Biochemist: The target is a quercetin dioxygenase-like cupin family protein from Sphingobacterium.

Its sequence is: MKFSKIKSTLILLLMLLSFSCKAQKNIIQREDLQHIILDQHLHQVEMQKITLKKAQKAPAHFHPCPVIGFVVEGEITFEIAGQKPKLLQSGDSFYEPKNVKILMFNNNSQIREAKFIAIYLKEDNEKSIQILDFVK

The starting minibinder is: NEPVTLEELKAAVNFYIDNVDSMSEDMQFAIANVIADMAEEVAKREDEDEDEDETFEYEVYPDGGDEDEYYILEVIKRNGRYFPFLILKRQ

Co-folded model of the target and the binder:
């Protein structure tokens, strides 16, 4: 019984193609969101899920520690003083540097809630948020 | 409806300063938002150019006032919106 060289080559190519398809299904998809270099001592990490009701605005504030996070649901208008405003949608990440004035962190939707995760990177027992005032 | 006066704004800021440590976070947000609305109204009356970014400053002296400490209510105007911050000053 003779197998042609073309037939054996085709069988091998089909096997390789099938193996490549399986390998492709196992690839973990990665998307970079934030890359932040912090030169600080880290004592505590706090994580909160926060809900802004429809039309709810955070007051102007700052954080005594760096904050990273991402939007779970809805949309948030985000502005740091001196930077351009951003519209954050579900899956978008944000970074609020230590002691930087946050002008806007608002849910402007009149019909939907917004939900986000905030992760506070603390050196000590400082507060997570400072509303209106600056301690000198 | 009477316009918010600078005196009423300063009184609201003093109330916040005096009570913030005993307020819940929800109450702090609520009062801070009221102060922001009052600050916007006061600053708008002094705003000479609606299209330009600028900063307004108002001195706030706590009741019982000594001259060792006071606050500046800083109102940052950005893109036609107004954002208040308090800055503690020591003399």
């Amino acid at each position: 019984m003779k197998f042609s060289k073309i037939k054996s080559t085709l069988i091998l190519l089909l096997m390789l193609l099938s193996f490549s398809c399986k390998a492709q299904k196992n690839i973990i998809q990665r998307e970079d969101l934030q890359h932040i270099i912090l030169d600080q001592h880290l004592h505590q990490v706090e994580m909160q899920k926060i809900t802004l009701k429809k039309a709810q605005k955070a007051p102007a504030h700052f954080h005594p520690c760096p904050v990273i996070g991402f939007v779970v649901e809805g949309e948030i208008t985000f502005e740091i003083a001196g930077q351009k405003p951003k519209l954050l949608q579900s899956g978008d990440s944000f970074y609020e540097p230590k002691n930087v004035k946050i002008l806007m962190f608002n849910n402007n939707s009149q019909i939907r809630e917004a939900k986000f995760i905030a992760i506070y990177l603390k050196e000590d027992n400082e507060k997570s948020i400072q509303i209106l005032d600056f301690v000198k | 409806n009477e316009p918010v006066t600078l005196e009423e704004l300063k009184a609201a800021v003093n109330f916040y300063i005096d009570n913030v440590d005993s307020m819940s976070e929800d109450m702090q947000f609520a009062i801070a938002n009221v102060i922001a609305d009052m600050a916007e109204e006061v600053a708008k009356r002094e705003d000479e150019d609606e299209d330009e970014d600028e900063t307004f400053e108002y001195e706030v002296y706590p009741d019982g006032g000594d001259e060792d400490e006071y606050y500046i209510l800083e109102v940052i105007k950005r893109n036609g919106r107004y954002f208040p911050f308090l800055i503690l000053k020591r003399q």

Structural biologist: Every structure here, like every gain, loss or lack of change, is a computational estimate rather than a measurement.

Biochemist: What does the binder replacement F83I do?

Structural biologist: Phe83, on strand 3, rests against target Leu103 and Met104. The replacement is predicted to be advantageous, so this mutant becomes the parent for subsequent changes. Ile83 keeps only the Leu103 contact. Binder Arg78 leaves target Leu103, while binder Arg81 gains a salt bridge to target Glu79. Perhaps the smaller side chain lets the strand settle differently.

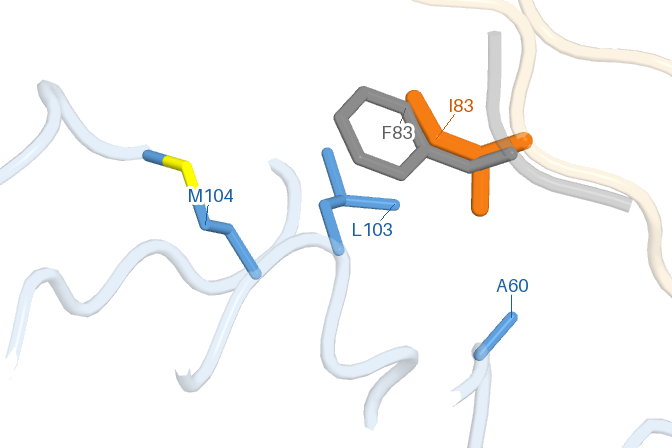
F83I beside target Ala60, Leu103 and Met104, with the old side chain gray, the new one orange and target residues blue. Throughout, dashed lines are the polar contacts of just the one model drawn; some don't hold up in repeat predictions, and the text doesn't count them.

Biochemist: What about F29V, R81H, I87P and L88H?

Structural biologist: Phe29, on helix 2, covers target Ala58, Pro59, Ile129 and Ile131. Arg81 meets target Glu79 and Met104, while Ile87 and Leu88 graze target Phe134. This mutant is expected to be a much weaker binder. It has no reliable placement on the target, and the combination hides which replacement matters.

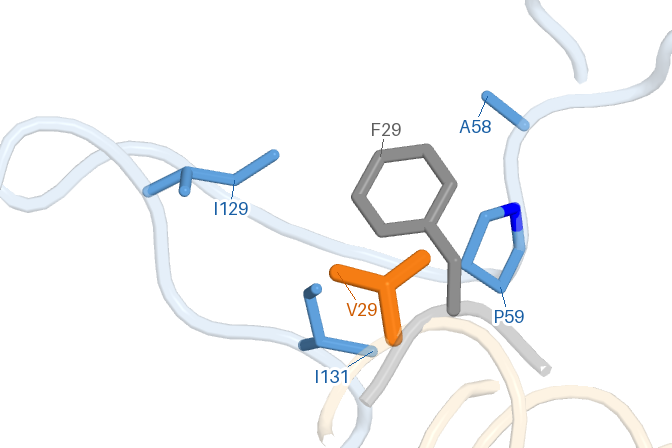
F29V overlaid on the parent's pose, near target Pro59 and Ile131.

Biochemist: And F29L alone?

Structural biologist: This replaces the same ring over target Pro59 and Ile131. It is predicted to be severely damaging, leaving no dependable binding mode. Leucine is still hydrophobic, so the patch probably needs a broad, flat side chain.

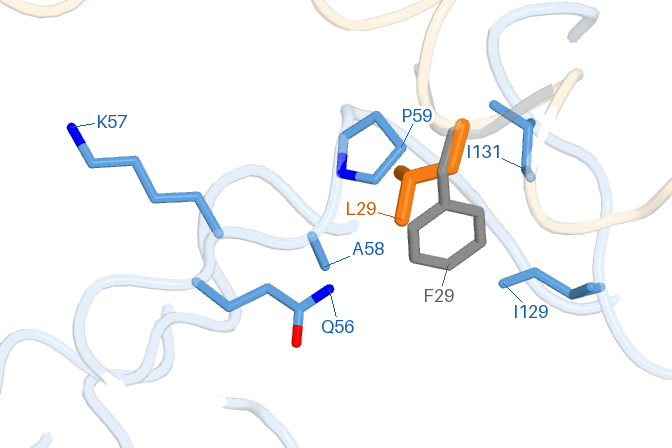
F29L on the parent's pose, beside target Ala58, Pro59 and Ile131.

Biochemist: How do E25P, I83Y, I87T and Q91R fare?

Structural biologist: Glu25 brushes target Ile129 and Ile131, Ile83 meets target Leu103, Ile87 skims target Lys101 and Phe134, and Gln91 has no lasting partner. The set is expected to hurt greatly. No trustworthy complex emerges; proline may disturb helix 2, or tyrosine may crowd the interface.

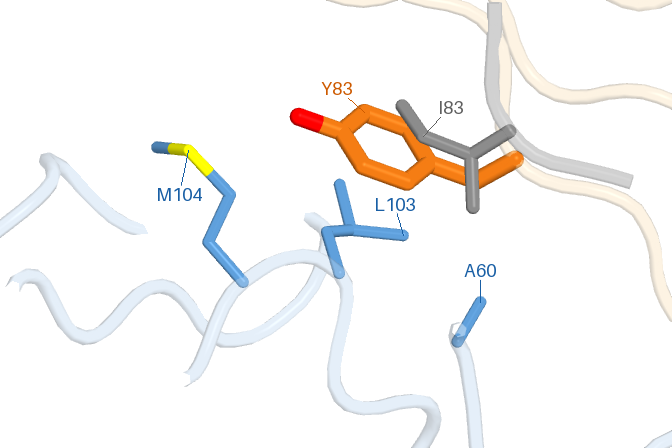
I83Y beside target Ala60, Leu103 and Met104.

Biochemist: What happens with D26K, F29E, R81K and P84A?

Structural biologist: Asp26 has no steady contact, Phe29 covers the target's Pro59 patch, Arg81 pairs with target Glu79, and Pro84 grazes target Ala60 and Leu132. The combination is predicted to be highly damaging. Its placement is uncertain, but a charge at position 29 plausibly suits that nonpolar patch poorly.

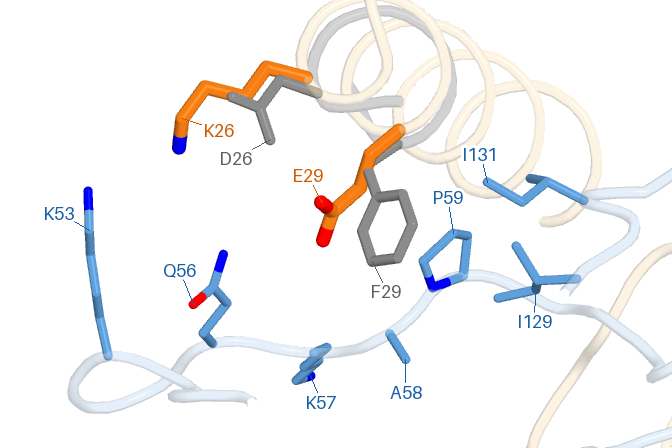
F29E and D26K on the parent's pose, with target Lys57, Pro59 and Ile131.

Biochemist: And F29S, N79D, I83Y and P84A?

Structural biologist: Binder Phe29, Ile83 and Pro84 have the contacts just described, and Asn79, in a loop, brushes target Pro85. The mutant is expected to be a far weaker binder, with no convincing arrangement. Losing the ring at position 29 could be enough, though the other replacements may contribute.

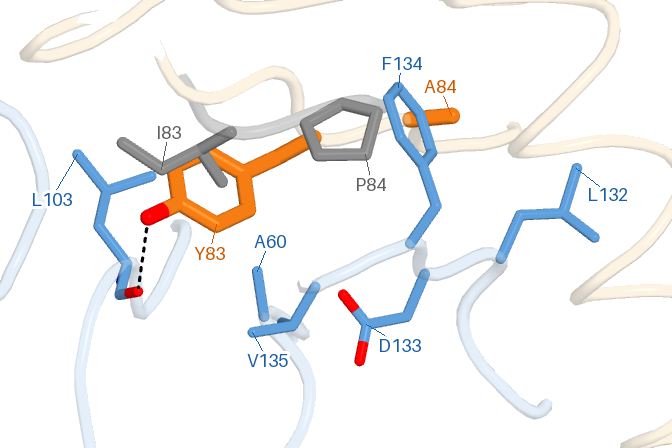
I83Y and P84A with target Ala60, Leu103 and Leu132.

Biochemist: What does I87P do by itself?

Structural biologist: Ile87 only skims target Lys101 and Phe134. The replacement is expected to hurt badly, and no reliable complex is predicted. The likely cause is the backbone: neighboring binder Leu86 makes main-chain hydrogen bonds with target Leu132 and Phe134. Proline restricts backbone angles and lacks an amide hydrogen, so it could distort that strand.

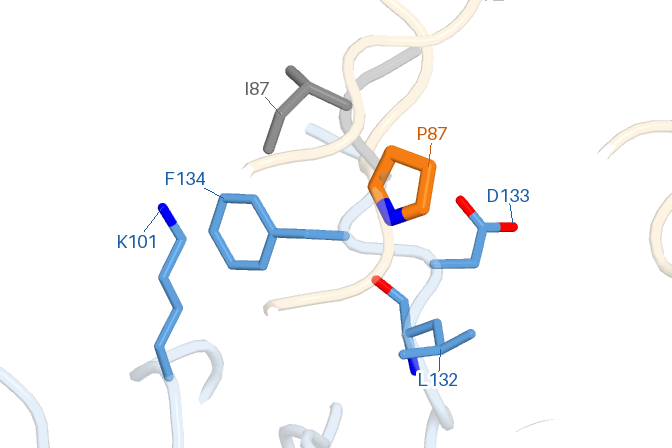
I87P superimposed on the parent's pose, near target Lys101, Leu132 and Phe134.

Biochemist: What about Y16I, E25Q, E74L and I76G?

Structural biologist: Tyr16, on helix 1, hydrogen-bonds to the backbone of target Ile131 and leans on target Leu132. Glu74, on strand 2, forms a salt bridge with target Lys101, while Glu25 and Ile76 make only glancing contacts. The set is predicted to be very damaging. No clear pose remains, possibly because neither the hydrogen bond nor the bridge can form.

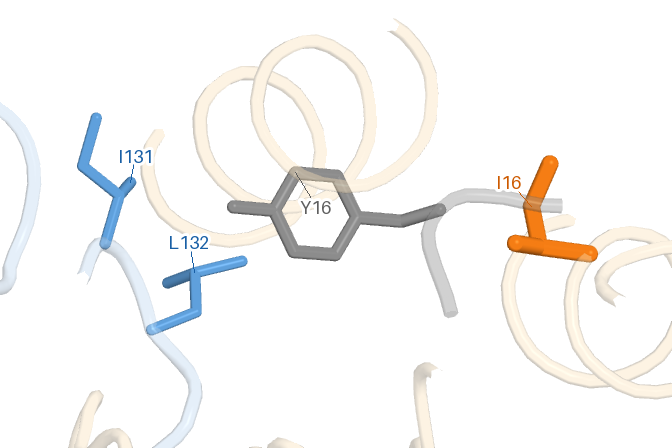
Y16I on the parent's pose, beside target Ile131 and Leu132.

Biochemist: How about F29H, Y71F, F85Y and L88Q?

Structural biologist: Phe85 lies against target Ala60, His61, Lys101 and Leu103, and Phe29 covers its usual patch. Tyr71 grazes target Asp133, and Leu88 target Phe134 and Val135. This mutant is expected to be a much weaker binder and cannot be placed reliably. Histidine may be too small and polar, but its effect cannot be separated from the others, including the added hydroxyl at position 85.

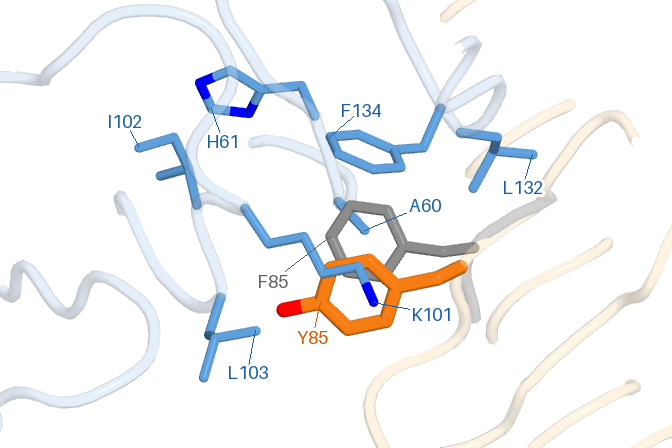
F85Y on the parent's pose, among target Ala60, His61, Lys101 and Leu103.

Biochemist: And E25D, F29L, Y71L and P84Y?

Structural biologist: Of these binder positions, only Phe29 packs substantially, around target Pro59; the others touch lightly. The combination is expected to hurt severely, with no credible pose. F29L does that alone, and its companions evidently fail to rescue it.

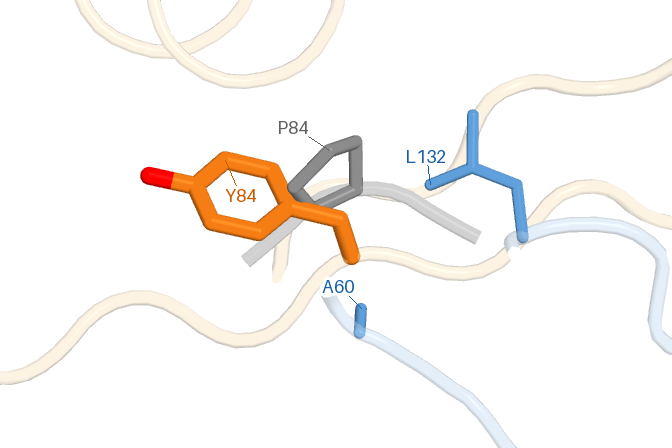
P84Y overlaid on the parent's pose, near target Ala60 and Leu132.

Biochemist: What comes of D21E, F29W, A30F and L88R?

Structural biologist: Asp21 brushes target Lys127, Phe29 covers the same patch, Ala30 has no stable contact, and Leu88 skims target Phe134 and Val135. This mutant is expected to be a stronger binder and becomes the parent. Trp29 keeps target Ala58, Pro59 and Ile131, loses Ile129, and adds Leu52, Gln56 and Lys57. Binder Asn33 now meets target Pro59 and hydrogen-bonds to the backbone of target Lys57. The other new residues touch little or nothing, so the larger ring is the likeliest explanation, though it is not tried alone.

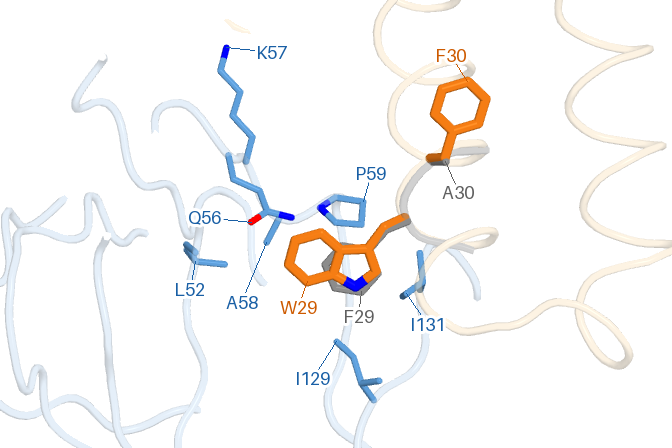
F29W and A30F with target Leu52, Gln56, Lys57 and Pro59.

Biochemist: What does N33I do?

Structural biologist: Asn33, on helix 2, makes those contacts with target Lys57 and Pro59. The replacement is predicted to be damaging. Ile33 hardly reaches either, and its side chain cannot hydrogen-bond, which probably contributes. Binder Trp29 also loses target Gln56, and binder Leu86 loses its backbone bond to target Phe134. New packing on that phenylalanine by binder Ile17, Val20 and Tyr71 apparently does not compensate.

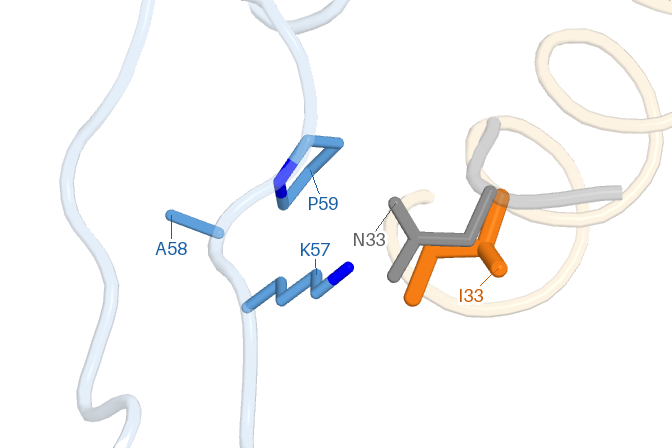
N33I beside target Lys57, Ala58 and Pro59.

Biochemist: And Q28N, N33Q, I76R and I87V?

Structural biologist: Gln28 grazes target Ile131, Asn33 bonds to target Lys57, and both isoleucines brush target Lys101. The set is expected to hurt greatly, leaving the pose unresolved. Glutamine may be too long for the hydrogen bond, or arginine may repel target Lys101.

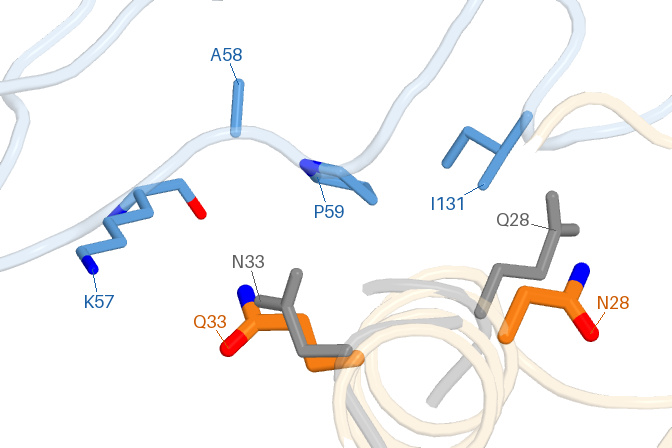
N33Q and Q28N on the parent's pose, with target Lys57, Pro59 and Ile131.

Biochemist: How do Q28E, E74A, R81M and R88K fare?

Structural biologist: Glu74 pairs with target Lys101 and Arg81 with target Glu79, whereas Gln28 and Arg88 make marginal contacts. The combination is predicted to be strongly damaging. No dependable complex appears, plausibly because both salt bridges are removed together.

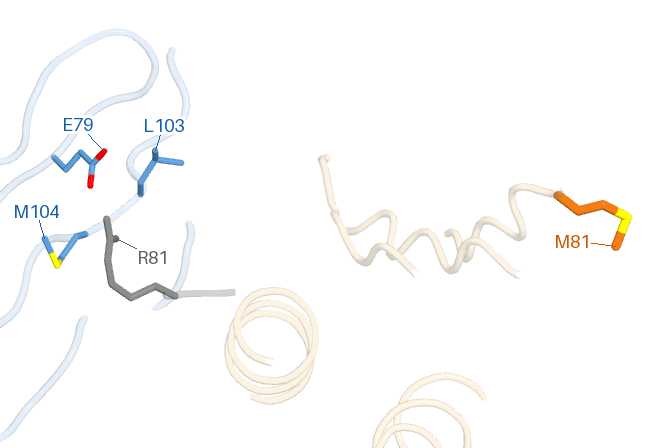
R81M on the parent's pose, near target Glu79, Leu103 and Met104.

Biochemist: What about E8Q, V13A, V20K and E67P?

Structural biologist: The first three sit on helix 1 and Glu67 in a loop, all without steady target contacts. The set is expected to help, and this mutant becomes the parent. Lys20 forms a salt bridge with target Asp133, despite lying near the like charge of target Lys127. Binder Leu86 also gains contact with that aspartate, while binder Asn33 loses its packing on target Pro59. The bridge may explain the gain, although the other replacements, still out of contact, could act through the fold.

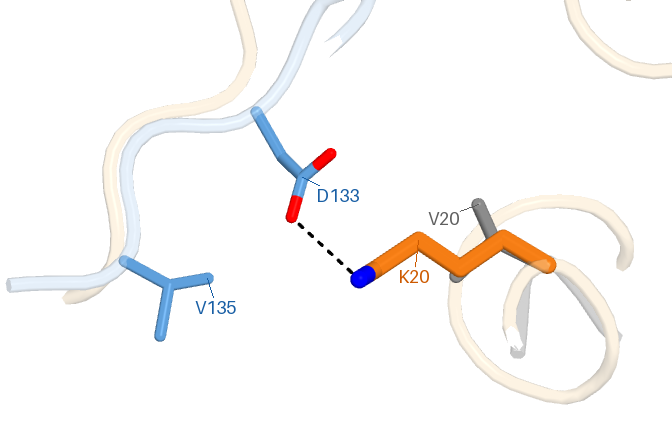
V20K beside target Asp133 and Val135.

Biochemist: And W29L, A32L, I83Y and P84Y?

Structural biologist: Trp29 spans the target's Pro59 patch, Ala32 sits against target Pro59 and Leu132, Ile83 meets target Leu103, and Pro84 grazes target Ala60 and Leu132. The mutant is expected to be a far weaker binder, without a reliable pose. Losing the ring probably matters, as with F29L, and added bulk elsewhere may clash.

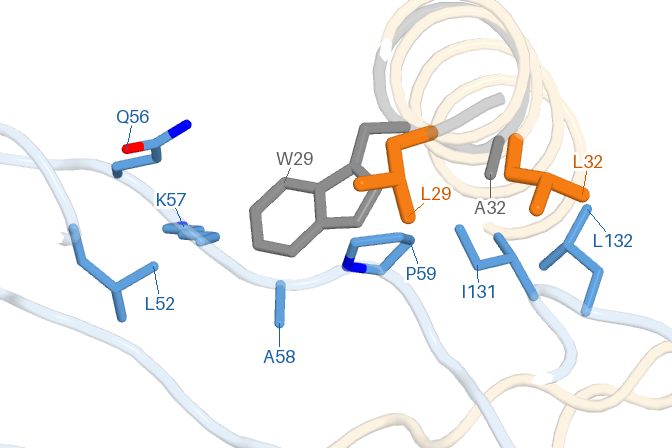
W29L and A32L on the parent's pose, with target Pro59, Ile131 and Leu132.

Biochemist: Which design is best overall?

Structural biologist: The one carrying E8Q, V13A, V20K, D21E, F29W, A30F, E67P, F83I and L88R. It is expected to be a much stronger binder than the start, and its interface is modelled with confidence.

Its sequence is: NEPVTLEQLKAAANFYIDNKESMSEDMQWFIANVIADMAEEVAKREDEDEDEDETFEYEVYPDGGDPDEYYILEVIKRNGRYIPFLIRKRQ

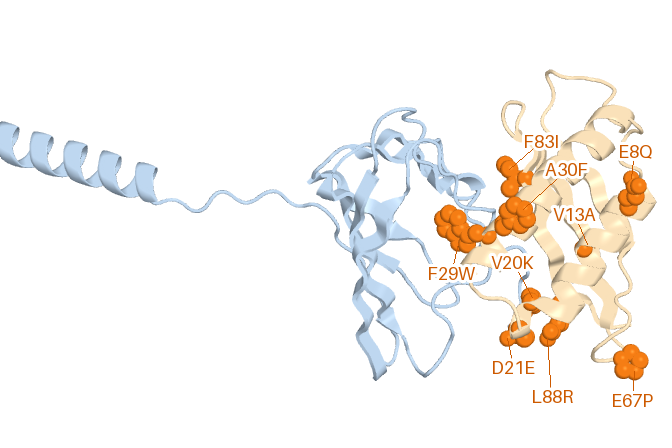
The final complex, with the target pale blue, the binder pale orange and side chains that differ from the start as orange spheres.

Biochemist: So what does this target want from a binder?

Structural biologist: The predictions favor a large aromatic at binder position 29, tryptophan in the best design, over target Pro59 and Ile131. They also favor an undistorted strand 3, with Leu86 pairing with the backbone of target Leu132 and Phe134. Binder Tyr16, Ala32 and Ile35 gather around target Leu132, and binder Phe85 and Ile83 cover target Leu103, with isoleucine preferred to phenylalanine at 83. At 33, hydrogen-bonding asparagine is preferred to isoleucine.

Around this core, the best model matches charges: binder Lys20, Glu21 and Glu74 pair with target Asp133, Lys127 and Lys101, respectively, and binder Arg78 and Arg81 with target Glu79. No mutant isolates the worth of any one bridge.

The clearest things to avoid are leucine at 29 and proline at 87. Other small or polar residues at 29, tyrosine at 83 and removal of the salt bridges also look unfavorable, though they appear only alongside other replacements.